# An antibody Fv against a Natronococcus dehydrogenase

The surface covered by the binder comprised a loop running into a short helix, a second loop, and the neighbouring β-strands of a dehydrogenase from Natronococcus, possibly one domain of the enzyme. All structures and effects on binding described here were computed predictions, and none was measured.

Target sequence: MTVIARFEVIPVRDGSLSDDIAQAIEALDEFDVSYELTATDTVIEADDVDEVFDAVQAAHSTVESDRIVTSLEIDDYQSREQGADDRVESVASVLGREPKRDR

Starting Fv: VH: QVQLVQSGAEVKKPGSSVKVSCKASGGIFSNYVISWVRQAPGQGLEWMGGIMVALGVANYAQKFQGRVTITADESTSTAYMELSSLRSEDTAVYYCARHDIVVLPLTKALDVWGQGTLVTVSS VL: AIRMTQSPSSVSASVGDRVTITCRASQGIIDKLAWYQQKPGRAPKLLISTASLLQSGVPSRFSGGGSGRGFTLTISSLQLEDFATYYCQQTYELPFTFGQGTKVEIK

Structure prediction before any mutation:
Amino acid sequence: MTVIARFEVIPVRDGSLSDDIAQAIEALDEFDVSYELTATDTVIEADDVDEVFDAVQAAHSTVESDRIVTSLEIDDYQSREQGADDRVESVASVLGREPKRDR
Amino acid sequence: QVQLVQSGAEVKKPGSSVKVSCKASGGIFSNYVISWVRQAPGQGLEWMGGIMVALGVANYAQKFQGRVTITADESTSTAYMELSSLRSEDTAVYYCARHDIVVLPLTKALDVWGQGTLVTVSS
Amino acid sequence: AIRMTQSPSSVSASVGDRVTITCRASQGIIDKLAWYQQKPGRAPKLLISTASLLQSGVPSRFSGGGSGRGFTLTISSLQLEDFATYYCQQTYELPFTFGQGTKVEIK
């Protein structure tokens, strides 16, 4: 796992946003990414940063609104293949699970 | 204007559970992200967990995993926090607060707070 | 979880003083830091988000700075209503942890 990202898609309008957000998240299923929805955003994992951009673009494009705000933060730690201590800062850390020391 | 109004103070025995309510007004509740934060007497603020109301997704701090449940009822615009297996160390003021996720830039800061609910755990 | 450490734990100051409070994160959090003010018996109040963005209605004597791991809250000219406890909070990753607080007291 070389790329971790966080994103959110917010239609700026009156009314409930639930269906728009659900559709945007469902769009991620078409891409070679893993993801988990959290209380505050969606965490994405991929081997290739291009997959992250493509997935988020697709999610953004599902939303039909006059104004859409999408936030994307990418943590692309390209030298992540460091020692065991570096591994404890993996997806589990990002998703709020206790880091587990390898071995 | 968005307001969060919490249920009243409670006195509980060790080993019991408490469920605190947080009623929202002045906006569209299904679009809210609500966190719960507690403060023991004379102590600092401690994030317990939160919920995205739209999809019912909740996350909890590891310390409370297994003891806390956060839920939301869209029909009454009310979020709930239930803490089980209470101990004297759980004596605190419990706050609900809303994350700012609709004002640019999207900051995730807690911009609206409830008034707090004192929960006292004693024999 | 990311630990947030505030310093000092308390500060005694007079009206008109410049007060600076520091908050350090155990890892880089970019600018994902909020500052809150809390008066006794009251709920916290958001002052600053994303390290430096002043919340609407907050007096301009409050300012925030920093990025990465080190952050500051500055009150340029302390007023009577500013005697309170101040908390930082990281909003980078769950759990959104708080610093332990800094109490600003009348000298």
């Amino acid at each position: 796992m070389t790329v971790i990202a966080r994103f959110e898609v917010i239609p700026v309008r009156d009314g409930s946003l639930s269906d728009d957000i659900a559709q945007a998240i469902e769009a991620l299923d078409e891409f070679d990414v893993s993801y988990e929805l959290t209380a505050t955003d969606t965490v994405i994992e991929a081997d290739d940063v291009d997959e992250v951009f493509d997935a988020v673009q697709a999610a953004h494009s599902t939303v039909e609104s006059d104004r859409i705000v999408t936030s994307l933060e990418i943590d692309d730690y390209q030298s992540r293949e460091q020692g065991a201590d570096d591994r404890v800062e993996s997806v589990a850390s990002v998703l709020g699970r206790e880091p587990k020391r390898d071995r | 204007q968005v307001q969060l109004v919490q249920s009243g103070a409670e006195v509980k025995k060790p080993g019991s559970s408490v469920k605190v309510s947080c009623k929202a007004s002045g906006g569209i509740f299904s679009n809210y992200v609500i966190s719960w934060v507690r403060q023991a007497p004379g102590q600092g603020l401690e994030w317990m967990g939160g919920i995205m109301v739209a999809l019912g997704v909740a996350n909890y701090a590891q310390k409370f995993q297994g003891r806390v449940t956060i839920t939301a009822d869209e029909s009454t615009s009310t979020a709930y926090m239930e803490l089980s297996s209470l101990r004297s160390e759980d004596t605190a003021v419990y706050y609900c607060a809303r994350h700012d996720i609709v004002v640019l830039p999207l900051t995730k800061a807690l911009d609206v707070w409830g008034q707090g609910t004192l929960v006292t755990v004693s024999s | 979880a990311i630990r947030m450490t505030q310093s000092p734990s308390s500060v005694s100051a007079s009206v008109g003083d410049r007060v600076t409070i520091t908050c350090r994160a155990s890892q880089g959090i970019i600018d994902k830091l909020a500052w809150y003010q809390q008066k006794p018996g009251r709920a916290p109040k958001l002052l600053i988000s994303t390290a430096s963005l002043l919340q609407s209605g907050v007096p301009s004597r409050f300012s925030g700075g920093g990025s990465g791991r080190g952050f500051t809250l500055t009150i340029s000219s302390l007023q009577l209503e500013d005697f309170a406890t101040y908390y930082c909070q990281q909003t980078y990753e769950l759990p959104f942890t708080f610093g332990q607080g800094t109490k600003v007291e009348i000298k």

Numbering is sequential along each chain and follows no antibody scheme. Binder residues carry the label VH or VL, and unlabelled residues belong to the target. Each variant was compared with the parent sequence, meaning the best design up to that point.

## CDR-H2, CDR-L3 and the loop around Ala39

The pair VH M52G and VL Y92S was a predicted gain for binding. VH Met52 had packed against Ala39; glycine only grazed it, and VH Val33 took up the packing. VL Ser92 gave up the tyrosine's marginal contacts with Arg6 and Glu73. Removing bulk may have let the loop settle closer, although neither mutation was tested alone. Both entered the parent sequence.

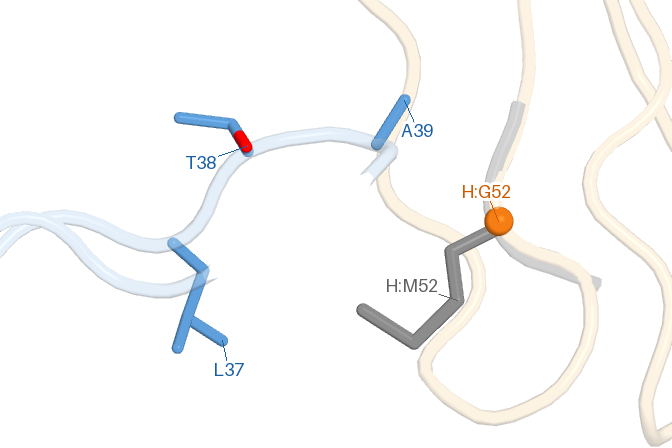
VH M52G beside target Leu37, Thr38 and Ala39, with the old side chain in gray, the new in orange and target residues in blue. The close-ups each come from a single predicted structure, whose polar contacts are dashed; the text follows the consensus of the predictions, so the two can differ.

The binder with VH N59Y and VL L94R was predicted to be far weaker than the parent sequence. VH Tyr59 lost the asparagine's hydrogen bond to the Ala39 backbone. VL Arg94 gained a salt bridge to Asp41 and hydrogen bonds to Thr38 and Thr40, but lay near the like charge of Arg6, which may have offset them.

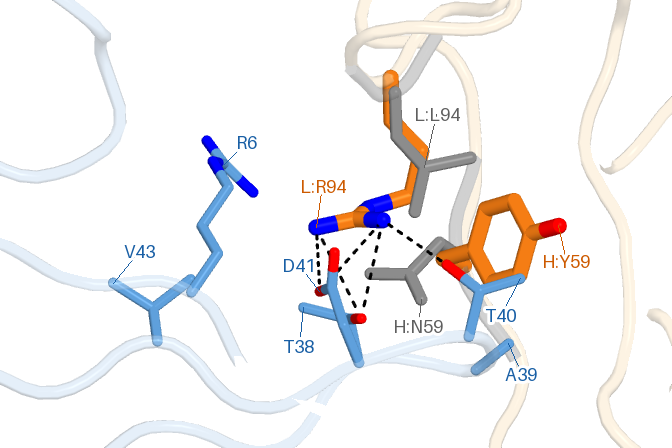
VL L94R and VH N59Y near Arg6 and Thr38 to Asp41, with the old binder laid onto the new pose.

For VH L106V with VL L94N, predicted binding went down. VH Leu106 had lightly touched Glu8, Ile10, Val69 and Ser71, whereas the shorter valine reached only Glu8. VL Asn94 remained peripheral, and VH Leu55 slipped off Leu37. Reduced coverage of the strands was a plausible cause.

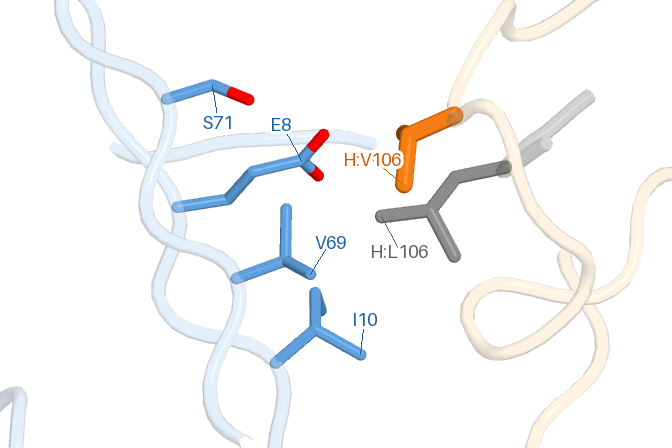
VH L106V opposite Glu8, Ile10, Val69 and Ser71.

In the modelled complex, VH A54T with VH L104I was affinity-neutral. VH Thr54 added packing on Ile21 and a backbone hydrogen bond to Ser18, and VH Ile104 met Val69 as leucine had. The loss of contact between VH Leu55 and Leu37 may have cancelled any benefit.

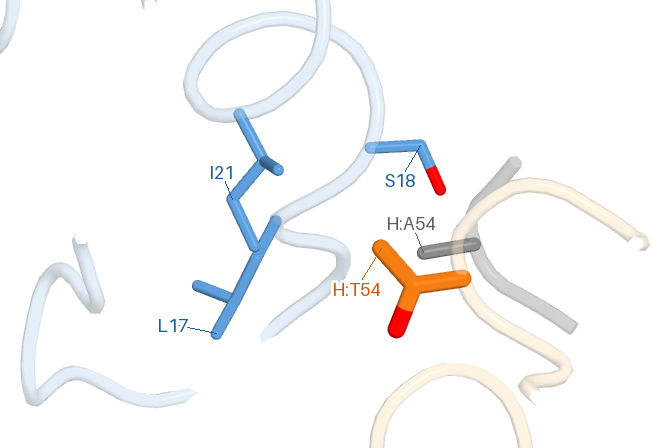
VH A54T beside Leu17, Ser18 and Ile21.

The combination of VH I51L and VH G52Y appeared unfavorable to predicted binding. VH position 51 stayed marginal, while VH Tyr52 packed on Ala39. Meanwhile, VH Leu55 lost Ala22 and VH Lys108 lost its salt bridge to Asp41, suggesting that bulk at VH position 52 disturbed the surrounding fit.

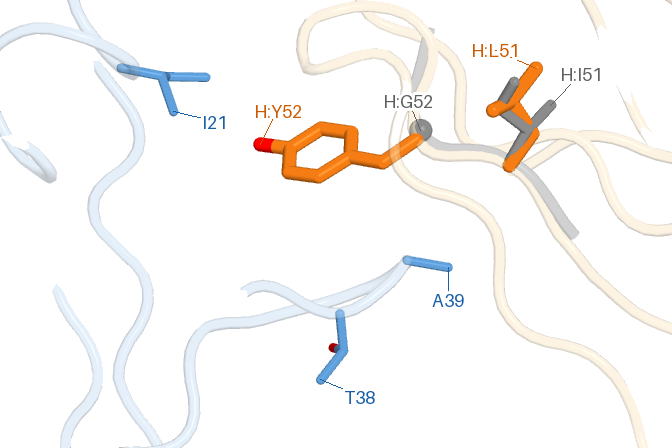
VH G52Y and I51L near Ile21, Thr38 and Ala39, with the old binder laid onto the new pose.

## CDR-H3 and the edges of the site

Together, VH G50F and VH K108N were a large predicted loss. VH Phe50 gained packing on Ala39 and Thr40, but VL Phe96 lost its hold on Thr40. Neutral, shorter VH Asn108 could not reproduce the lysine's salt bridges to Glu8 and Asp41. Crowding and the missing charge could both have contributed.

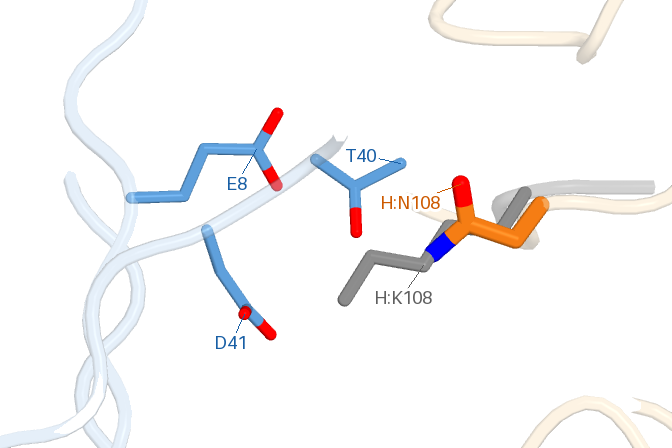
VH K108N near Glu8, Thr40 and Asp41.

A binder carrying VH A54V and VL S92Y was predicted to be comparable to the parent sequence. VH Val54 added packing on Leu17, and the restored VL tyrosine again brushed Arg6 and Glu73. CDR-H1 lost hydrogen bonds to Gly15 and Ser16 without evident net cost.

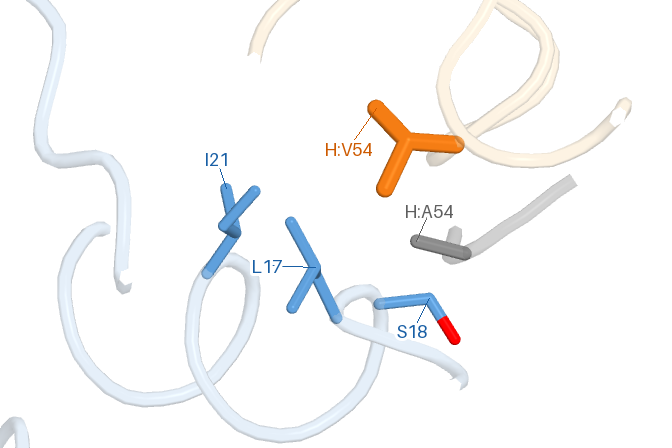
VH A54V beside Leu17, Ser18 and Ile21.

With VH I51V and VH I101S, computed binding was essentially flat. VH Val51 remained marginal, while VH Ser101 exchanged hydrophobic packing on Leu17 for a hydrogen bond to Glu8. The pose shifted and the CDR-H1 contacts rearranged, apparently yielding an equivalent fit.

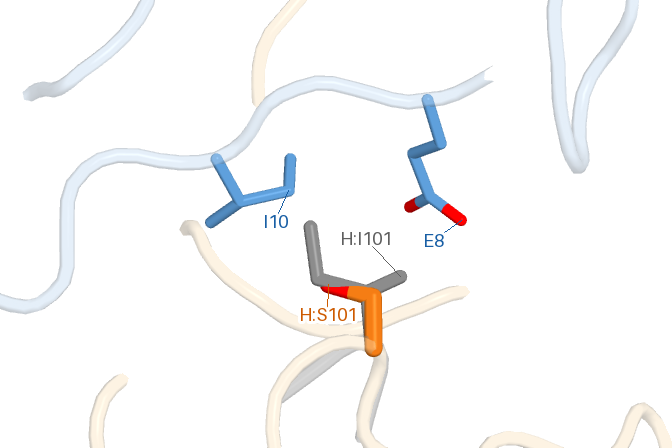
VH I101S near Glu8 and Ile10, with the old binder laid onto the new pose.

## CDR-H1, the helix and the loop before it

The variant combining VH N31G and VH V102L enhanced predicted affinity. Glycine forfeited the asparagine's hydrogen bonds to the Gly15 and Leu17 backbone, but VH Ser30 now bonded to the Leu17 backbone and packed on Ser16. VH Leu102 kept the valine's partners, Val12 and Leu17. Either a more closely seated CDR-H1 or a fuller hydrophobic contact could explain the gain, and both mutations were retained.

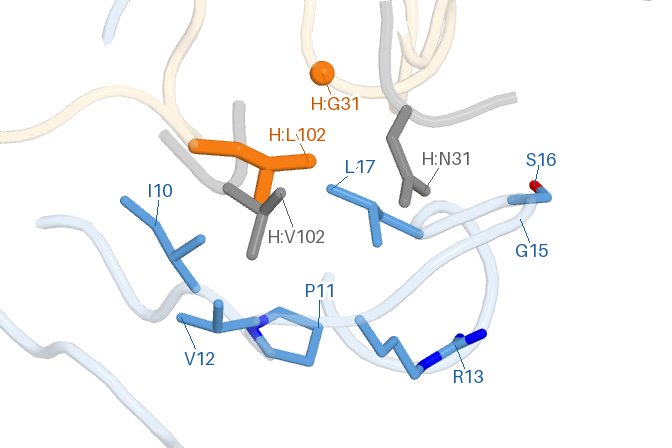
VH V102L and N31G beside Val12, Gly15, Ser16 and Leu17.

The mutations VH Y32S and VH I101V seemed favorable to modelled binding. VH position 32 made no stable contact before or after, and VH Val101 packed on Ile10 as isoleucine had. Any benefit was probably indirect: VH Ile28 moved from Asp14 to hydrophobic Val12, and VH Ala54 gained Ile21. This variant became the parent sequence.

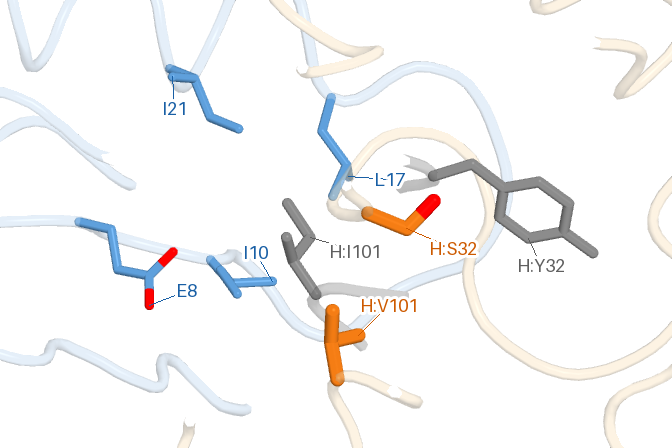
VH I101V and Y32S near Glu8, Ile10, Leu17 and Ile21.

VH A54Q with VL S92Q amounted to a large loss in predicted binding. VH Gln54 still packed on Ile21 but lost the backbone hydrogen bond to Ser18, while VL position 92 remained marginal. VH Ser30 and framework VH Glu74 lost bonds to Leu17 and Ser18, respectively. Glutamine may have been too long for a site that had accepted threonine and valine.

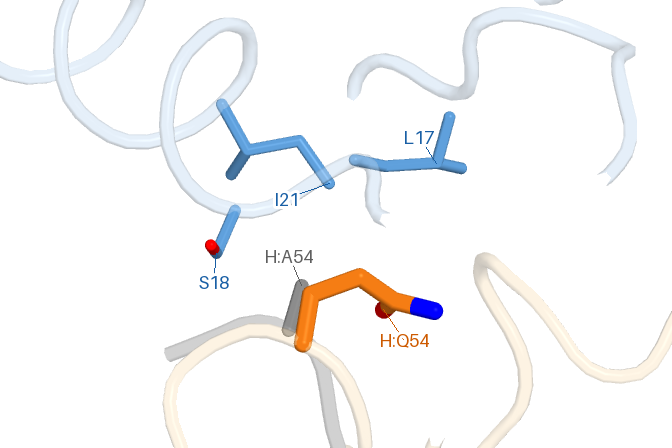
VH A54Q beside Leu17, Ser18 and Ile21.

The binder bearing VH I28L and VH V57G was computed to be much weaker. VH Leu28 preserved the packing on Val12. VH Val57, however, had covered Leu37, Thr38 and Ala39, and glycine only grazed Ala39. The stripped hydrophobic contact was the likelier cause, perhaps together with greater loop flexibility.

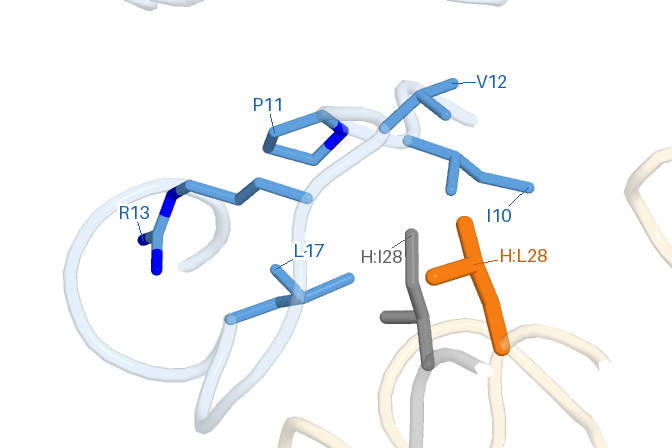
VH I28L near Ile10, Val12, Arg13 and Leu17.

For VH S30A and VL S92T, predicted binding fell sharply. Lacking a hydroxyl, VH Ala30 still packed on Leu17 but no longer bonded to its backbone, and the bonds from VH Ala54 and VH Glu74 to Ser18 also disappeared. VL Thr92 merely brushed Arg6, as serine had. This suggested that VH Ser30 supported a wider polar network.

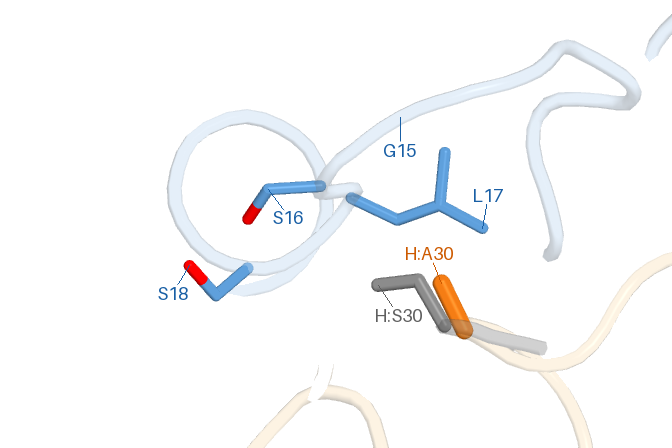
VH S30A beside Gly15, Ser16, Leu17 and Ser18.

## The two loops and the strands between them

In the complex, VH N59M with VL L94Y reduced predicted affinity. VL Tyr94 formed hydrogen bonds to Thr38, Thr40 and target Val94, and both new residues packed on target Leu95. Yet VH Met59 lost the bond to the Ala39 backbone, VH Leu106 and VH Lys108 let go of Glu8, and VL Phe96 left Thr40. The peripheral gains apparently failed to replace these central contacts.

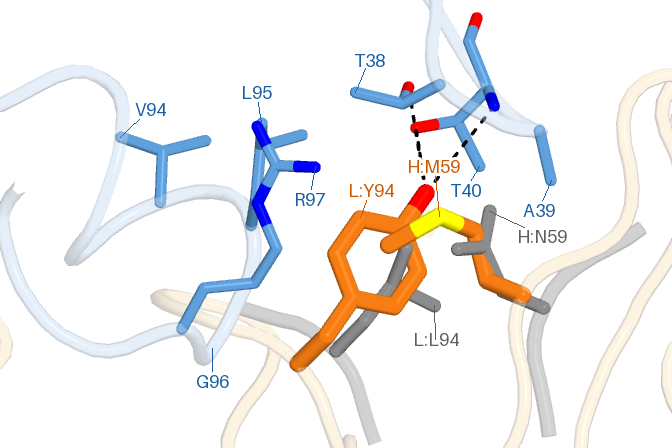
VL L94Y and VH N59M near Thr38 to Thr40 and target Val94 and Leu95.

VH G31F and VH V101T appeared strongly unfavorable in the prediction. VH Phe31 packed on Ile10 and Leu17, which glycine had scarcely reached, while the more polar VH Thr101 loosened its contact with Ile10. The bonds from VH Ser30 to Leu17 and VH Ala54 to Ser18 were lost, possibly because the ring displaced CDR-H1.

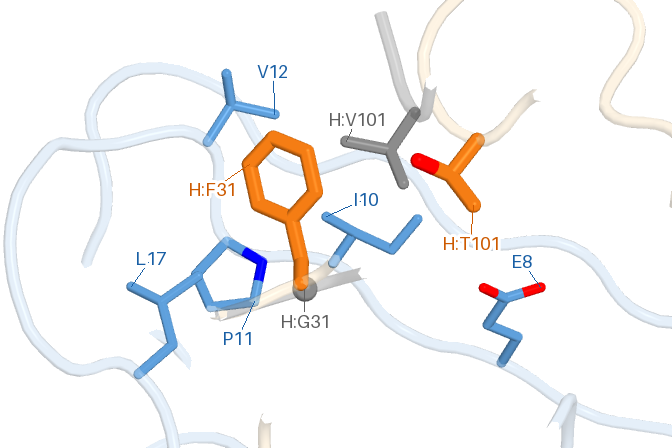
VH G31F and V101T near Glu8, Ile10, Val12 and Leu17.

Pairing VH G31W with VH K108N was a large predicted loss. The complex could not be modelled reliably, so no new contacts could be assigned. A bulky indole near Ile10 and Leu17, and removal of the charge paired with Glu8, were both plausible liabilities.

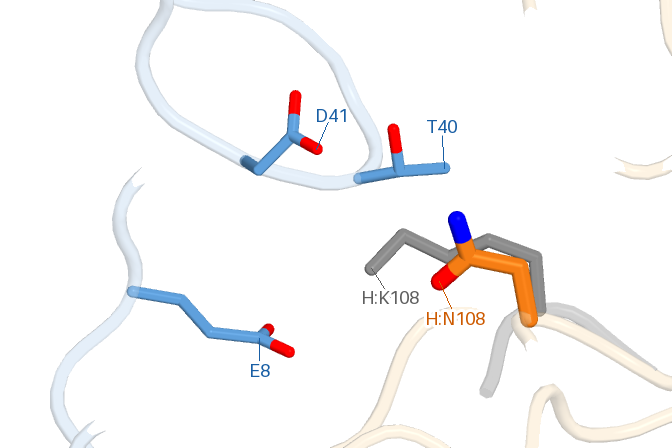
VH K108N near Glu8, Thr40 and Asp41, with the variant laid onto the earlier design's pose.

The binder with VH I28Y and VH L55I was predicted to be weaker than the parent sequence. VH Tyr28 extended from Val12 to Ile10, Arg13 and Leu17 and bonded to the Pro11 backbone. VH Ile55 kept Leu37 but lost Ile21 and Ala22, suggesting that a β-branched side chain could not reach the helix as leucine did.

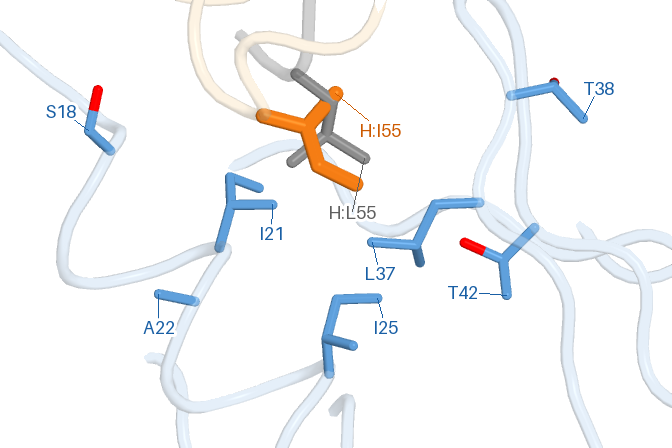
VH L55I near Ile21, Ala22 and Leu37.

With VH L55Y and VL L94V, computed binding dropped steeply. VH Tyr55 left Ala22, reached Glu8 and Ile25 and bonded to the Val9 backbone, while VL Val94 made no stable contact. The pose shifted, and VH Ser30 and VH Ala54 lost their bonds to Leu17 and Ser18. The ring was probably accommodated at the expense of the wider fit.

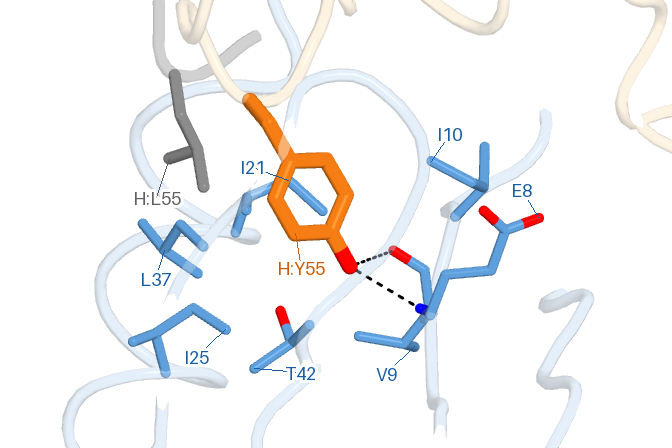
VH L55Y among Glu8, Val9, Ile21, Ile25 and Leu37.

## The interface as a whole

The best design carried VH N31G, Y32S, M52G, I101V and V102L with VL Y92S. It was predicted to bind far better than the starting Fv, through a confidently modelled interface.

Final sequence: VH: QVQLVQSGAEVKKPGSSVKVSCKASGGIFSGSVISWVRQAPGQGLEWMGGIGVALGVANYAQKFQGRVTITADESTSTAYMELSSLRSEDTAVYYCARHDVLVLPLTKALDVWGQGTLVTVSS VL: AIRMTQSPSSVSASVGDRVTITCRASQGIIDKLAWYQQKPGRAPKLLISTASLLQSGVPSRFSGGGSGRGFTLTISSLQLEDFATYYCQQTSELPFTFGQGTKVEIK

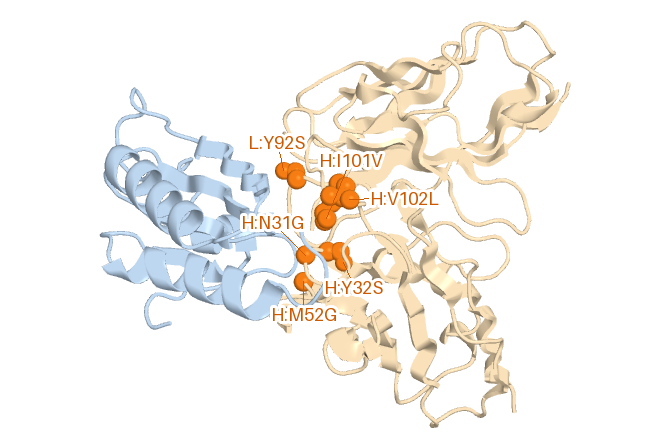
The final complex, with the target in pale blue, the binder in pale orange and side chains differing from the start as orange spheres.

Because mutations came in pairs, preferences at single positions remained inferences. The predictions favored moderately sized aliphatic side chains on the hydrophobic surfaces: VH Leu55 between Ile21, Ala22 and Leu37, VH Val57 over Leu37 to Ala39, and VH Leu106 on the strands. VH Ile28, VH Val101 and VH Leu102 covered Ile10 and Val12.

Polar contacts were favored at specific points: the VH Ser30 hydroxyl at the Leu17 backbone, the VH Asn59 amide at the Ala39 backbone, and the VH Lys108 charge at Glu8. Glycine suited VH positions 31 and 52, the latter bonding backbone to backbone with Ala39, and a small residue suited VH position 54.

The predictions argued against aromatic bulk at VH positions 31, 50, 52, 55 and 59, against removing the VH Val57 side chain, and against the tested replacements of VL Leu94. Above all, they disfavored new contacts gained by unseating the binder from Leu17, Ser18, Ala39 or Glu8.